A phenylalanine on a loop of the target, a predicted ferric uptake regulator from Clostridia, lies in the middle of the site, where both contacting helices of a 66-residue minibinder reach it.

The target's sequence is: MNRDLSLYEKLIKKKGYKFTTQKRIVLLEMINANTHLSVNQIYERIKHTNIGLATVYRSLKIFDDLNIVKKININDINYYEMKIFSGKLLHVHFKCTKCNSIIDIDNIDLIIEYIKLNKKVEEENNLEVNDVNIMLSGVCSKCKGDKICQDQQSLEK

The binder starts as: MKSIEEIVKELPIELFEAFLDSDDDELERAYERIYRRIFRQIDDPNDRIILEFKFKMFVRHLRRLR

Backbone model:
């Protein structure tokens, strides 16, 4: 954690920004959360430090511009998660259309399948793929567990 | 006994440190040294595929930051 913070500080300074206490607070919260958070969720977690909401927005914009975080729009809400040093192999998100839960998917078999797809796309179309965003939509396991209600609706159609 | 997960977490840090510390003329050699050191440790073919992909994608990111 502290090693990562030093690297982020070096990147921010190399690109001409000051690494303020406020940026450090926002960044640490993002590192420690290890998931996607909206601006309001970040603010609620750190507002005890007397950081304003606008400061959170400005810090995240800088972090996004530097590829420190990734902005993900889900249902018209912007979420942020760590990117450049996150250790995540592939950013796959699943949205349940019944409960609106967002599930992060990072299983190794899925990553291998994506790598095969990526290679084929690049070779067959003479492309260089620099980024990927996968958002799946469907019904999560909890909402599938409500089979009685959902199956009855399907049968009635 | 480093897991693939630990190596995947460390790889971007090492590549970024090389990016910060190396002149343009030496940067590609630094990446090659990191590549060879890490991939000598990896026997599982699937782990190698994943790490090669992560290495490629992260180096592409670093090149865009220049």
């Amino acid at each position: 954690m502290n090693r990562d913070l030093s690297l982020y500080e070096k990147l921010i300074k190399k690109k001409g920004y000051k690494f303020t206490t406020q940026k450090r607070i926002v960044l640490l919260e993002m590192i420690n959360a290890n998931t996607h958070l909206s601006v309001n969720q970040i603010y609620e977690r750190i507002k005890h430090t007397n950081i304003g909401l606008a400061t959170v927005y400005r810090s995240l914009k800088i972090f996004d511009d530097l590829n420190i975080v990734k902005k993900i729009n889900i249902n018209d809400i912007n979420y942020y998660e760590m990117k450049i040093f996150s250790g995540k192999l592939l950013h796959v998100h699943f949205k349940c259309t019944k409960c609106n839960s967002i599930i992060d998917i990072d299983n190794i078999d899925l990553i291998i399948e994506y790598i095969k797809l990526n290679k084929k796309v690049e070779e067959e179309n003479n492309l260089e793929v620099n980024d990927v965003n996968i958002m799946l939509s469907g019904v999560c396991s909890k909402c599938k567990g409500d089979k009685i209600c959902q199956d009855q609706q399907s049968l009635e159609k | 006994m480093k897991s693939i997960e630990e190596i995947v977490k460390e790889l971007p840090i090492e590549l970024f440190e090389a990016f910060l510390d190396s002149d343009d003329d030496e940067l590609e050699r630094a990446y090659e040294r990191i590549y060879r050191r890490i991939f000598r440790q990896i026997d599982d073919p699937n782990d190698r595929i994943i790490l090669e992909f992560k290495f490629k994608m992260f180096v592409r990111h670093l090149r865009r930051l220049r």

That phenylalanine is the target's Phe85. Binder helix 1 also lies along the target's N-terminal helix, from Arg3 to Lys14, while binder helix 3 runs from the hydrophobic patch around target Ile111 to a polar edge at Glu122 and Asn130. All structures here are computed, and every verdict on binding is a prediction from a modeled interface, not a measurement. Each step tests one substitution in the working design, the best binder so far.

## Step 1: I50V

Ile50, on binder helix 3, sits among the target's Leu89, Ile108, Ile111 and Ile112. What happens when it gives up a methyl group?

Predicted binding stays about the same, so Ile50 remains. Valine still meets the isoleucines but falls short of Leu89, which suggests that this patch can tolerate a little empty space.

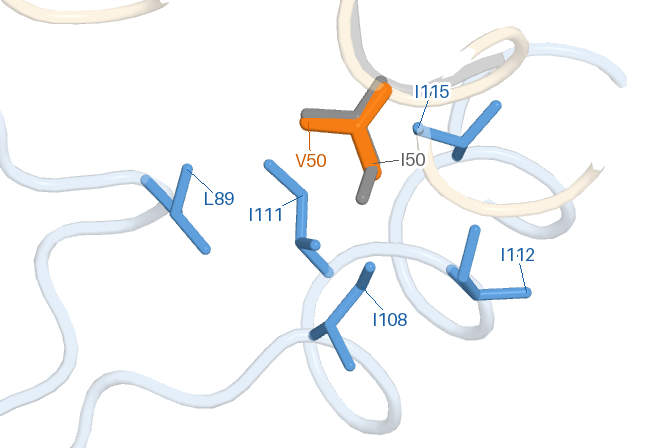
I50V beside target Leu89, Ile108, Ile111 and Ile112, with the old side chain in gray, the new one in orange and target residues in blue. Each close-up shows one of several predicted models, with close polar atoms joined by dashes; the text follows the consensus of the predictions, so the two can differ.

## Step 2: L65Y

Near the end of helix 3, binder Leu65 hydrogen-bonds through its backbone to the target's Lys15. Does a tyrosine here make a difference?

By the model, the variant is about as likely to bind, and Leu65 stays. Tyrosine keeps the backbone bond, rests against target Leu11, Leu66 and Ile84, and hydrogen-bonds to the Leu66 backbone. Meanwhile binder Pro12 loses target Phe85 and binder Arg64 loses target Asn130, so gains and losses may cancel.

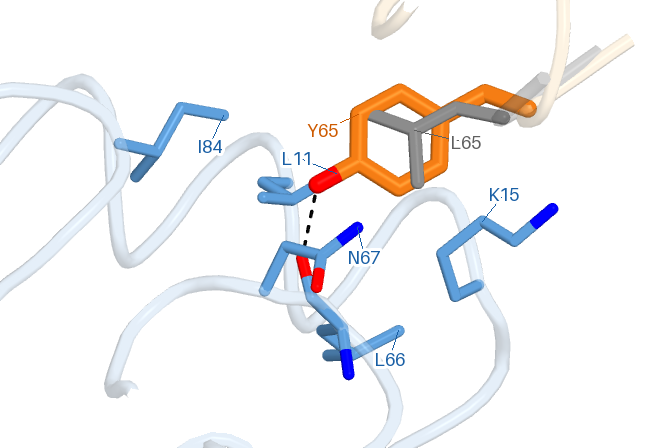
L65Y with target Leu11, Lys15, Leu66 and Ile84.

## Step 3: H61Y

Binder His61, also on helix 3, only grazes the target's Lys83 and Asn130. How does tyrosine fare in its place?

The design is predicted to bind more tightly, and H61Y enters the working design. Tyr61 lies against target Asn67 and Ile84 and hydrogen-bonds to the backbone of Leu66. The longer side chain probably bridges a gap that histidine could not. That appears to outweigh the loss of binder Lys54's bond to the target's Lys88 backbone and of binder Phe58's contact with target Phe85.

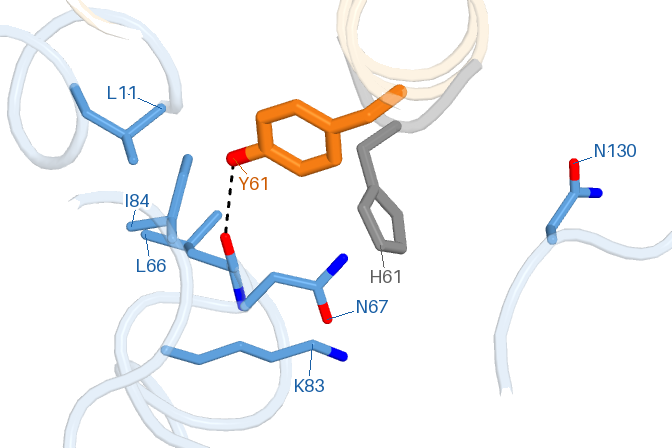
H61Y among target Leu66, Asn67, Lys83, Ile84 and Asn130.

## Step 4: K9Y

On helix 1, binder Lys9 brushes the target's Asp4 and the loop from Phe85 to Gly87. What would a tyrosine do here?

It leaves predicted binding essentially unchanged and is not kept. The ring reaches target Met1 and Arg3, with a hydrogen bond to the Asn2 backbone, while binder Ile13 slips off target Phe85. Chain ends are often mobile, so contacts there may be worth little.

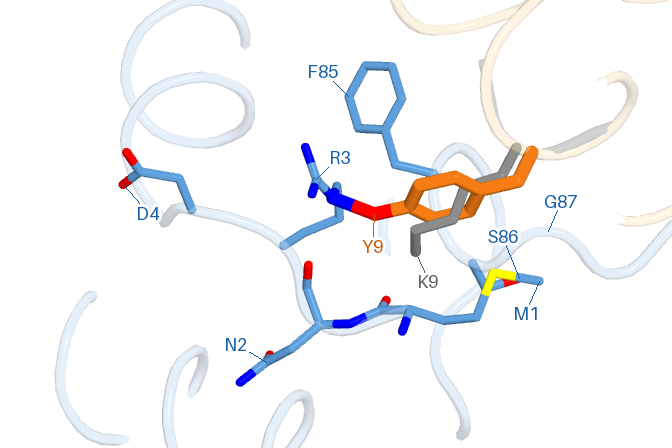
K9Y near target Met1 to Asp4 and Phe85 to Gly87.

## Step 5: F58L

Binder Phe58, on helix 3, leans on the target's Ile84. Can leucine, hydrophobic but smaller, do the same job?

The variant is predicted to bind more weakly, so Phe58 stays. Leucine finds no lasting contact with the target, and binder Val8, Phe19 and Phe53 lose some packing too. The ring's reach seems necessary to meet the target's loop, and it may help seat the rest of the binder.

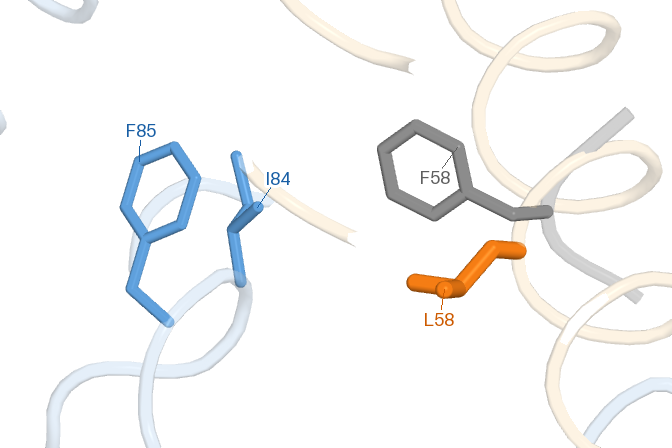
F58L next to target Ile84 and Phe85.

## Step 6: R64H

Late in helix 3, binder Arg64 lies against the target's Asn130 and hydrogen-bonds to it. Does shortening it to histidine matter?

The model finds binding about as likely as before, and the working design retains arginine. His64 only skims target Glu128 and Asn130. The lost hydrogen bond apparently contributes little, perhaps because water can replace it at the edge of the interface.

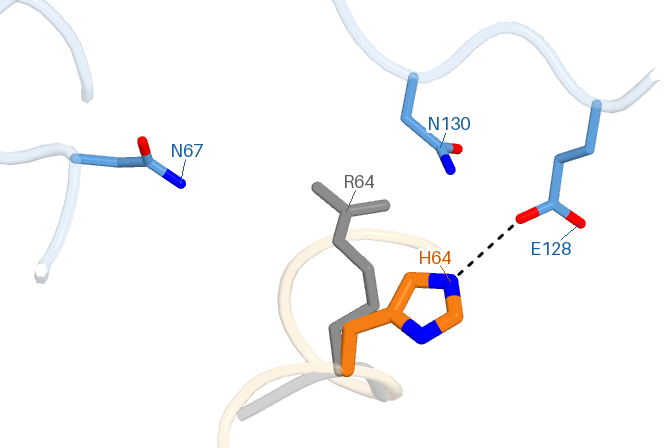
R64H with target Asn67, Glu128 and Asn130.

## Step 7: F53L

In the middle of helix 3, binder Phe53 covers Ile111, Tyr114, Ile115 and Asn118 on a target helix. What follows if it becomes leucine?

The design is less likely to bind, by the model, and the substitution is dropped. Of those partners, leucine holds only Ile115. A broad ring can span neighboring turns of the target helix, and the smaller side chain probably leaves too much of that surface uncovered.

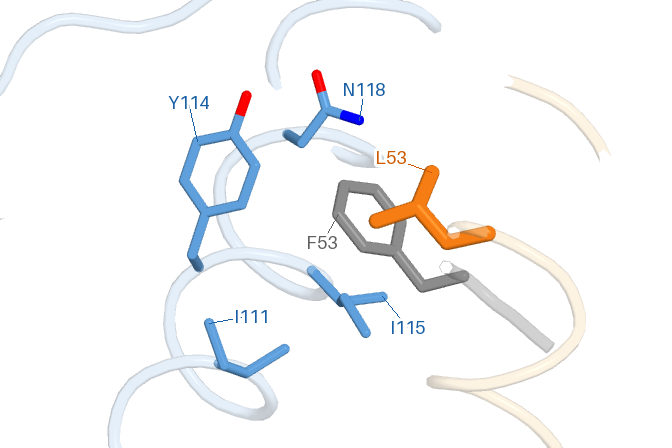
F53L facing target Ile111, Tyr114, Ile115 and Asn118.

## Step 8: F53Y

Binder Phe53 therefore still spans the target helix from Ile111 to Asn118. What if its ring gains a hydroxyl?

Binding is predicted to be about equally tight, and phenylalanine stays. Tyrosine keeps target Ile111, Tyr114 and Ile115, though not Asn118. Taken with the leucine result, this suggests that the aromatic ring is what counts and the hydroxyl is merely tolerated.

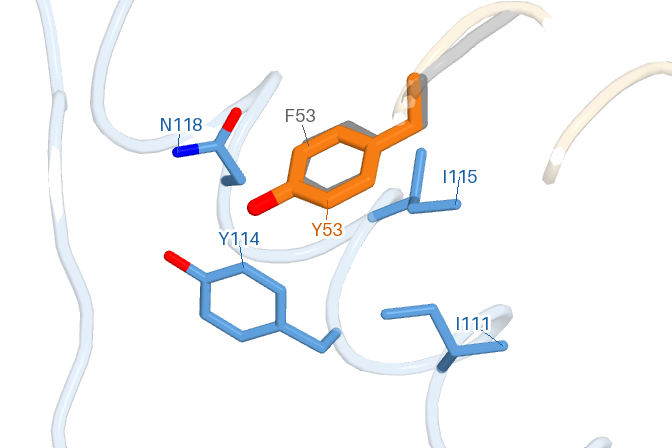
F53Y against target Ile111, Tyr114, Ile115 and Asn118.

## Step 9: I50F

In the working design, binder Ile50 touches the target's Leu89, Ile111 and Ile112. How does this hydrophobic patch receive a phenylalanine?

The variant is predicted to bind far more weakly, and Ile50 is retained. The ring does meet target Leu89, Ile108, Ile111 and Ile115, but binder Phe53 loses target Ile111, and binder Val8 and Ile13 lose contacts with the target's loop. The contacts alone do not explain so large a drop. Since valine was tolerated, a plausible reading is that the bulky ring crowds a closely fitted spot.

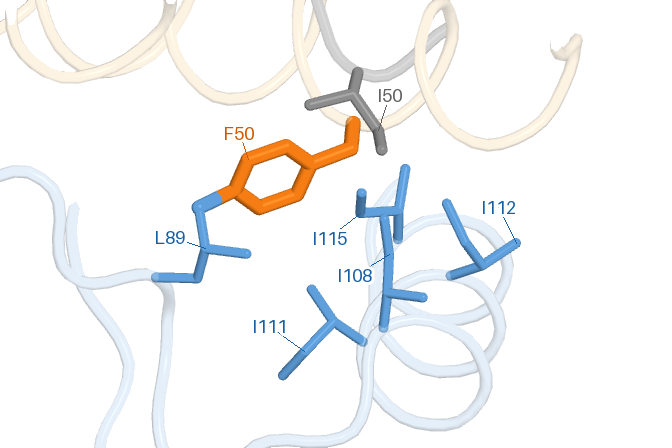
I50F among target Leu89, Ile108, Ile111, Ile112 and Ile115.

## Step 10: L20W

Binder Leu20, on helix 1, rests against the target's Lys10 and Lys14, whose side chains have long hydrocarbon stems. Does tryptophan suit that surface?

By the model, binding becomes less likely, so leucine stays. Tryptophan touches the same lysines and finds no new partner, while binder Phe19 parts from target Lys14. The extra bulk may displace its neighbor without giving anything back.

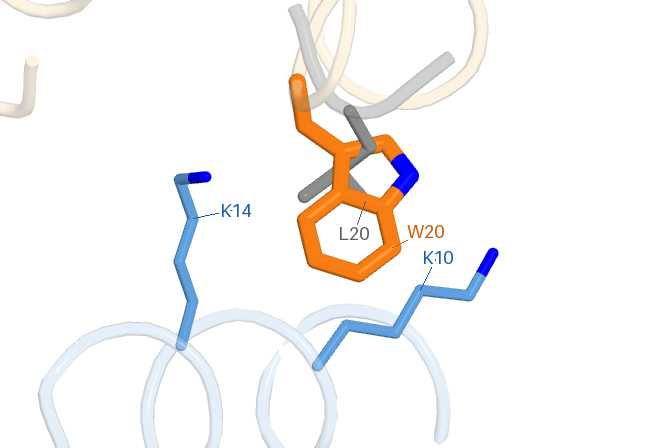
L20W beside target Lys10 and Lys14.

## Step 11: E5R

Early in helix 1, binder Glu5 has no consistent contact with the target. What comes of reversing its charge with arginine?

Tighter binding is predicted, and E5R joins H61Y in the working design. Arg5 forms a salt bridge with target Asp106, hydrogen-bonds to that residue's backbone and lies against Ile108, although binder Lys54 loses its packing with target Leu89. The likely reason for the gain is that a long, positive side chain can pair with an acid that glutamate would repel.

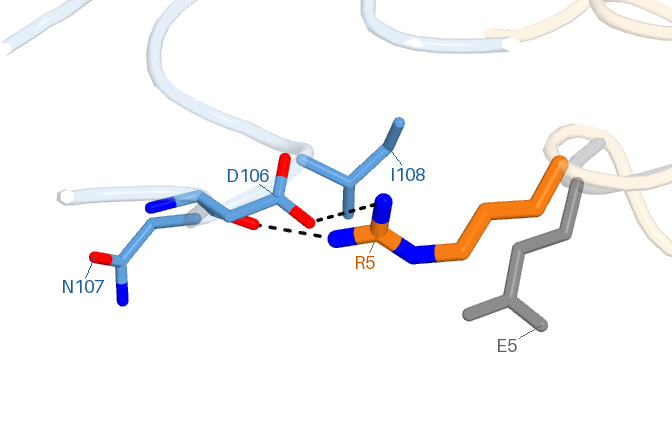
E5R with target Asp106, Asn107 and Ile108.

## Step 12: N46W

Near the start of helix 3, binder Asn46 touches the target's Ile112. Does a large, hydrophobic tryptophan change the picture?

The design is predicted to bind about as tightly, and Asn46 remains. Tryptophan also reaches only Ile112, and binder Ile49 loses its own contact with that target residue. One side chain seems simply to take over surface from another.

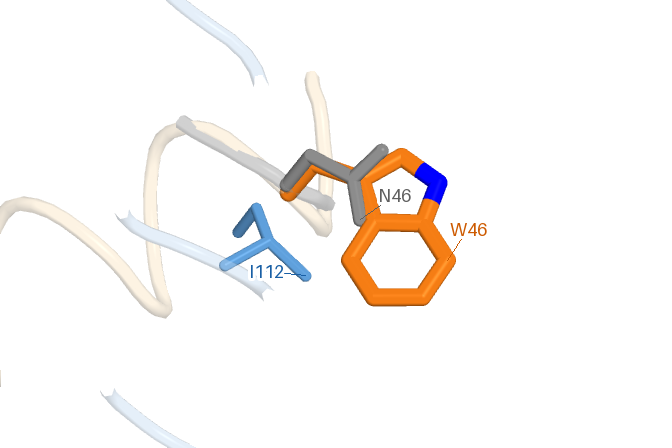
N46W next to target Ile112.

## Step 13: R60E

Binder Arg60, on helix 3, makes a salt bridge with the target's Glu122, lies along Glu128 and hydrogen-bonds to the Val129 backbone. What does a glutamate do in that setting?

It makes the design less likely to bind, by the model, so Arg60 stays. Glu60 touches target Asn130, but the salt bridge and backbone bond are gone, and its negative charge sits close to target Glu128. Some packing around binder Ile4, Ile49 and Ile50 also disappears. This acidic part of the target probably calls for a positive hydrogen-bond donor.

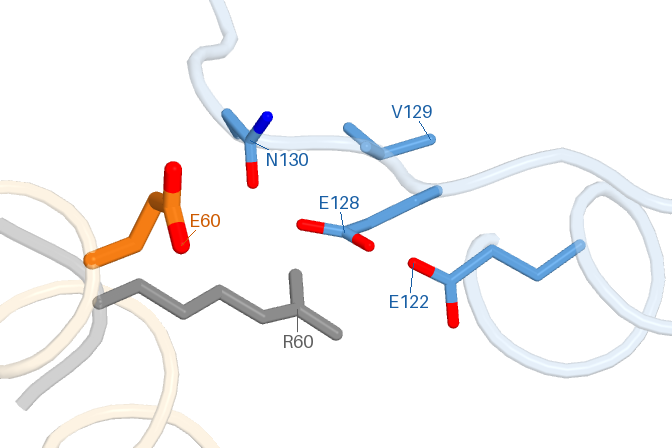
R60E among target Glu122, Glu128, Val129 and Asn130.

## Step 14: P12K

Binder Pro12 lies within helix 1, against the target's Phe85. How does lysine compare?

The variant is predicted to bind more tightly, and P12K is carried forward. Lys12 keeps the contact with Phe85 and adds a hydrogen bond to the backbone of target Ile84. Binder Lys9 and Phe58 now meet Phe85 as well, and binder Lys54 regains target Leu89. The new bond may be responsible, as may a more regular helix once proline is gone; this substitution cannot separate the two.

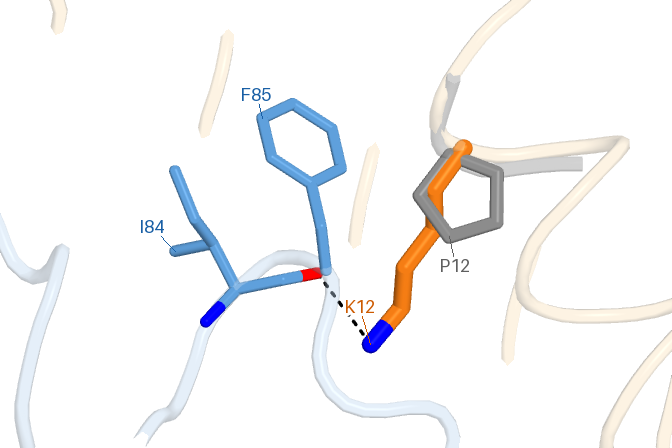
P12K beside target Ile84 and Phe85.

## Step 15: F19Y

On helix 1, binder Phe19 leans against the target's Lys14. Does adding a hydroxyl have any effect?

Predicted binding holds steady, and Phe19 is retained. Tyrosine meets the same lysine and forms no hydrogen bond with the target, so its hydroxyl probably faces water.

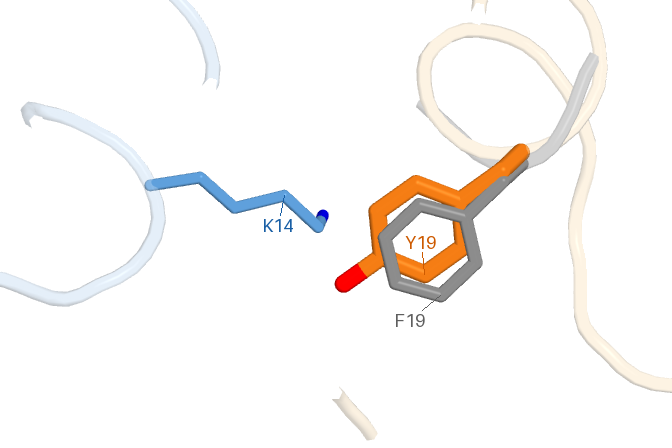
F19Y with target Lys14.

## Step 16: I49R

Binder Ile49, on helix 3, contacts the target's Ile112 and Ile115. What happens when a charged arginine replaces it?

The variant is about as likely to bind, by the model, and is not adopted. Arginine makes only glancing contact with those isoleucines. The position may lie at the rim of the patch, where packing counts for less and a charge can turn toward solvent.

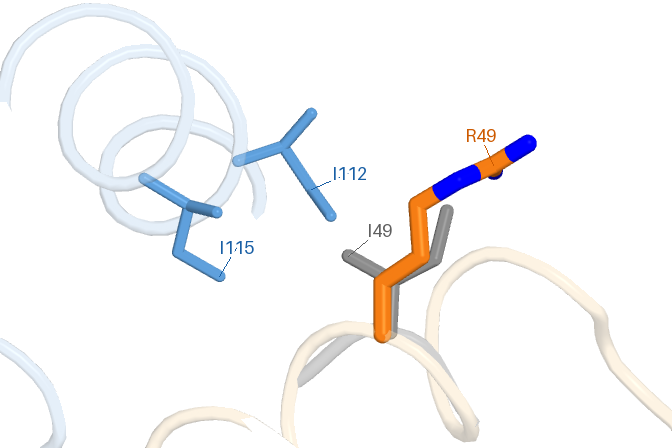
I49R near target Ile112 and Ile115.

## Step 17: K9H

Binder Lys9 now forms a salt bridge with the target's Asp4 and rests on Phe85. How does histidine do with these neighbors?

There is no real change in predicted binding, so lysine stays. Histidine hydrogen-bonds to Asp4 and to the Phe85 backbone while still lying against Phe85. These bonds plausibly make up for the salt bridge.

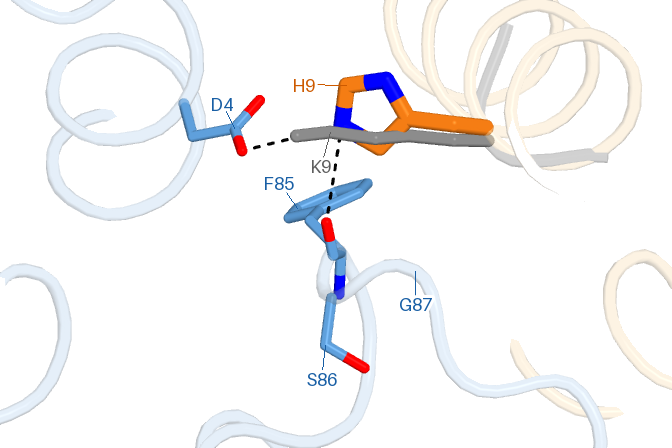
K9H with target Asp4, Phe85, Ser86 and Gly87.

## Step 18: S22V

Binder Ser22 sits in the loop after helix 1 and has no stable partner on the target. Does valine alter anything?

The model rates binding about equally likely, and Ser22 stays. Valine does not engage the target either, so the position is probably too far from the interface for this change to register.

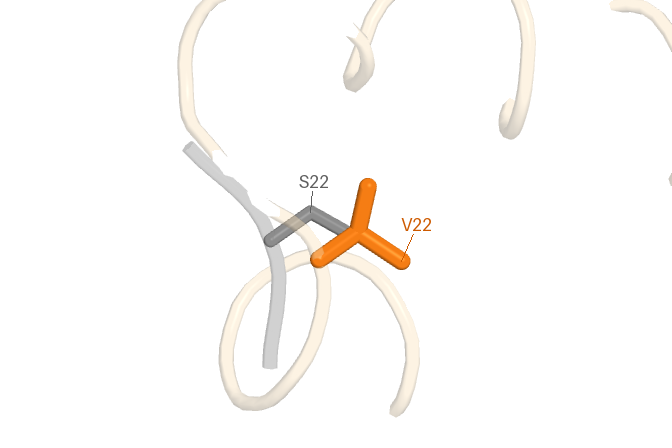
S22V, with no target residue near enough to be shown.

## Step 19: F16L

Binder Phe16, on helix 1, nestles among the target's Leu7, Leu11 and Phe85. What is the effect of trading this ring for leucine?

The design is predicted to bind about as tightly as before, and Phe16 is kept. Leucine holds only Phe85, and binder Phe58 loses that target residue, while binder Arg5 gains a hydrogen bond to the target's Gly87 backbone. That bond may compensate, but the contacts do not fully explain why the lost packing costs so little.

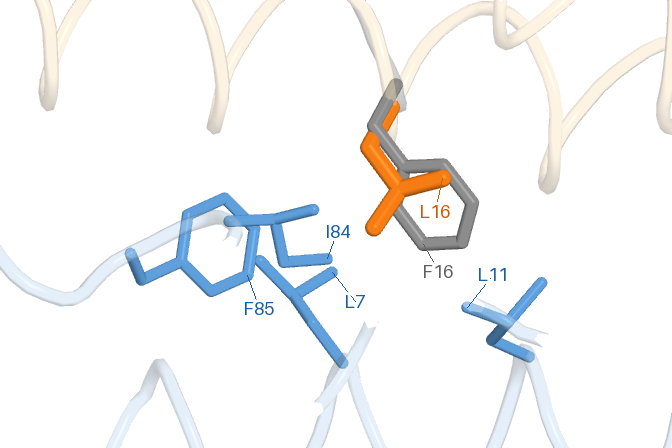
F16L among target Leu7, Leu11, Ile84 and Phe85.

## What this target wants

The best design overall carries H61Y, E5R and P12K, and is predicted to bind far more tightly than the starting binder, with an interface that is modeled confidently.

Its sequence is: MKSIREIVKELKIELFEAFLDSDDDELERAYERIYRRIFRQIDDPNDRIILEFKFKMFVRYLRRLR

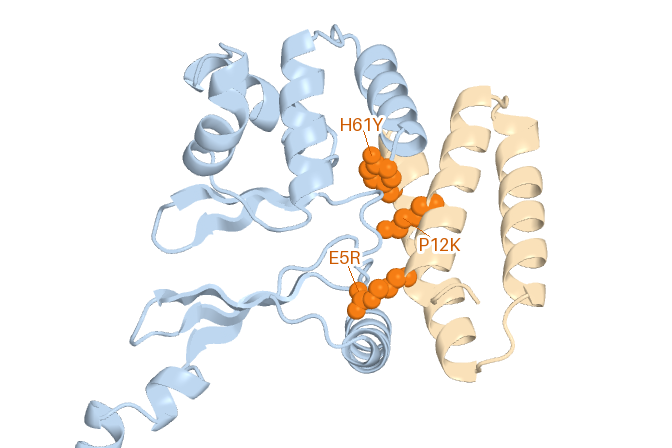
The final complex, with the target in pale blue, the binder in pale orange and the side chains from E5R, P12K and H61Y as orange spheres.

The predictions favor a closely fitted hydrophobic center on binder helix 3. Position 50 suits a compact, branched side chain, isoleucine or valine, against the target's Ile111 and Ile112. Position 53 prefers an aromatic ring over target Tyr114 and Ile115, and position 58 does better with phenylalanine than leucine beside target Ile84 and Phe85.

Around that center, they favor long side chains that reach the target's acids and free backbone groups. Binder Arg5 pairs with target Asp106, and binder Arg60 with target Glu122. Binder Tyr61 and Lys12 hydrogen-bond to the target's backbone at Leu66 and Ile84, respectively. Such bonds are no guarantee, since those added at binder positions 9 and 65 bring no predicted gain. Binder positions 16, 19, 22, 46, 49 and 64 are likewise indifferent to the one substitution tried at each.

By the model, the things to avoid in the binder are leucine in place of the rings at 53 and 58, tryptophan at 20, a negative charge at 60 and, above all, a bulky phenylalanine at 50.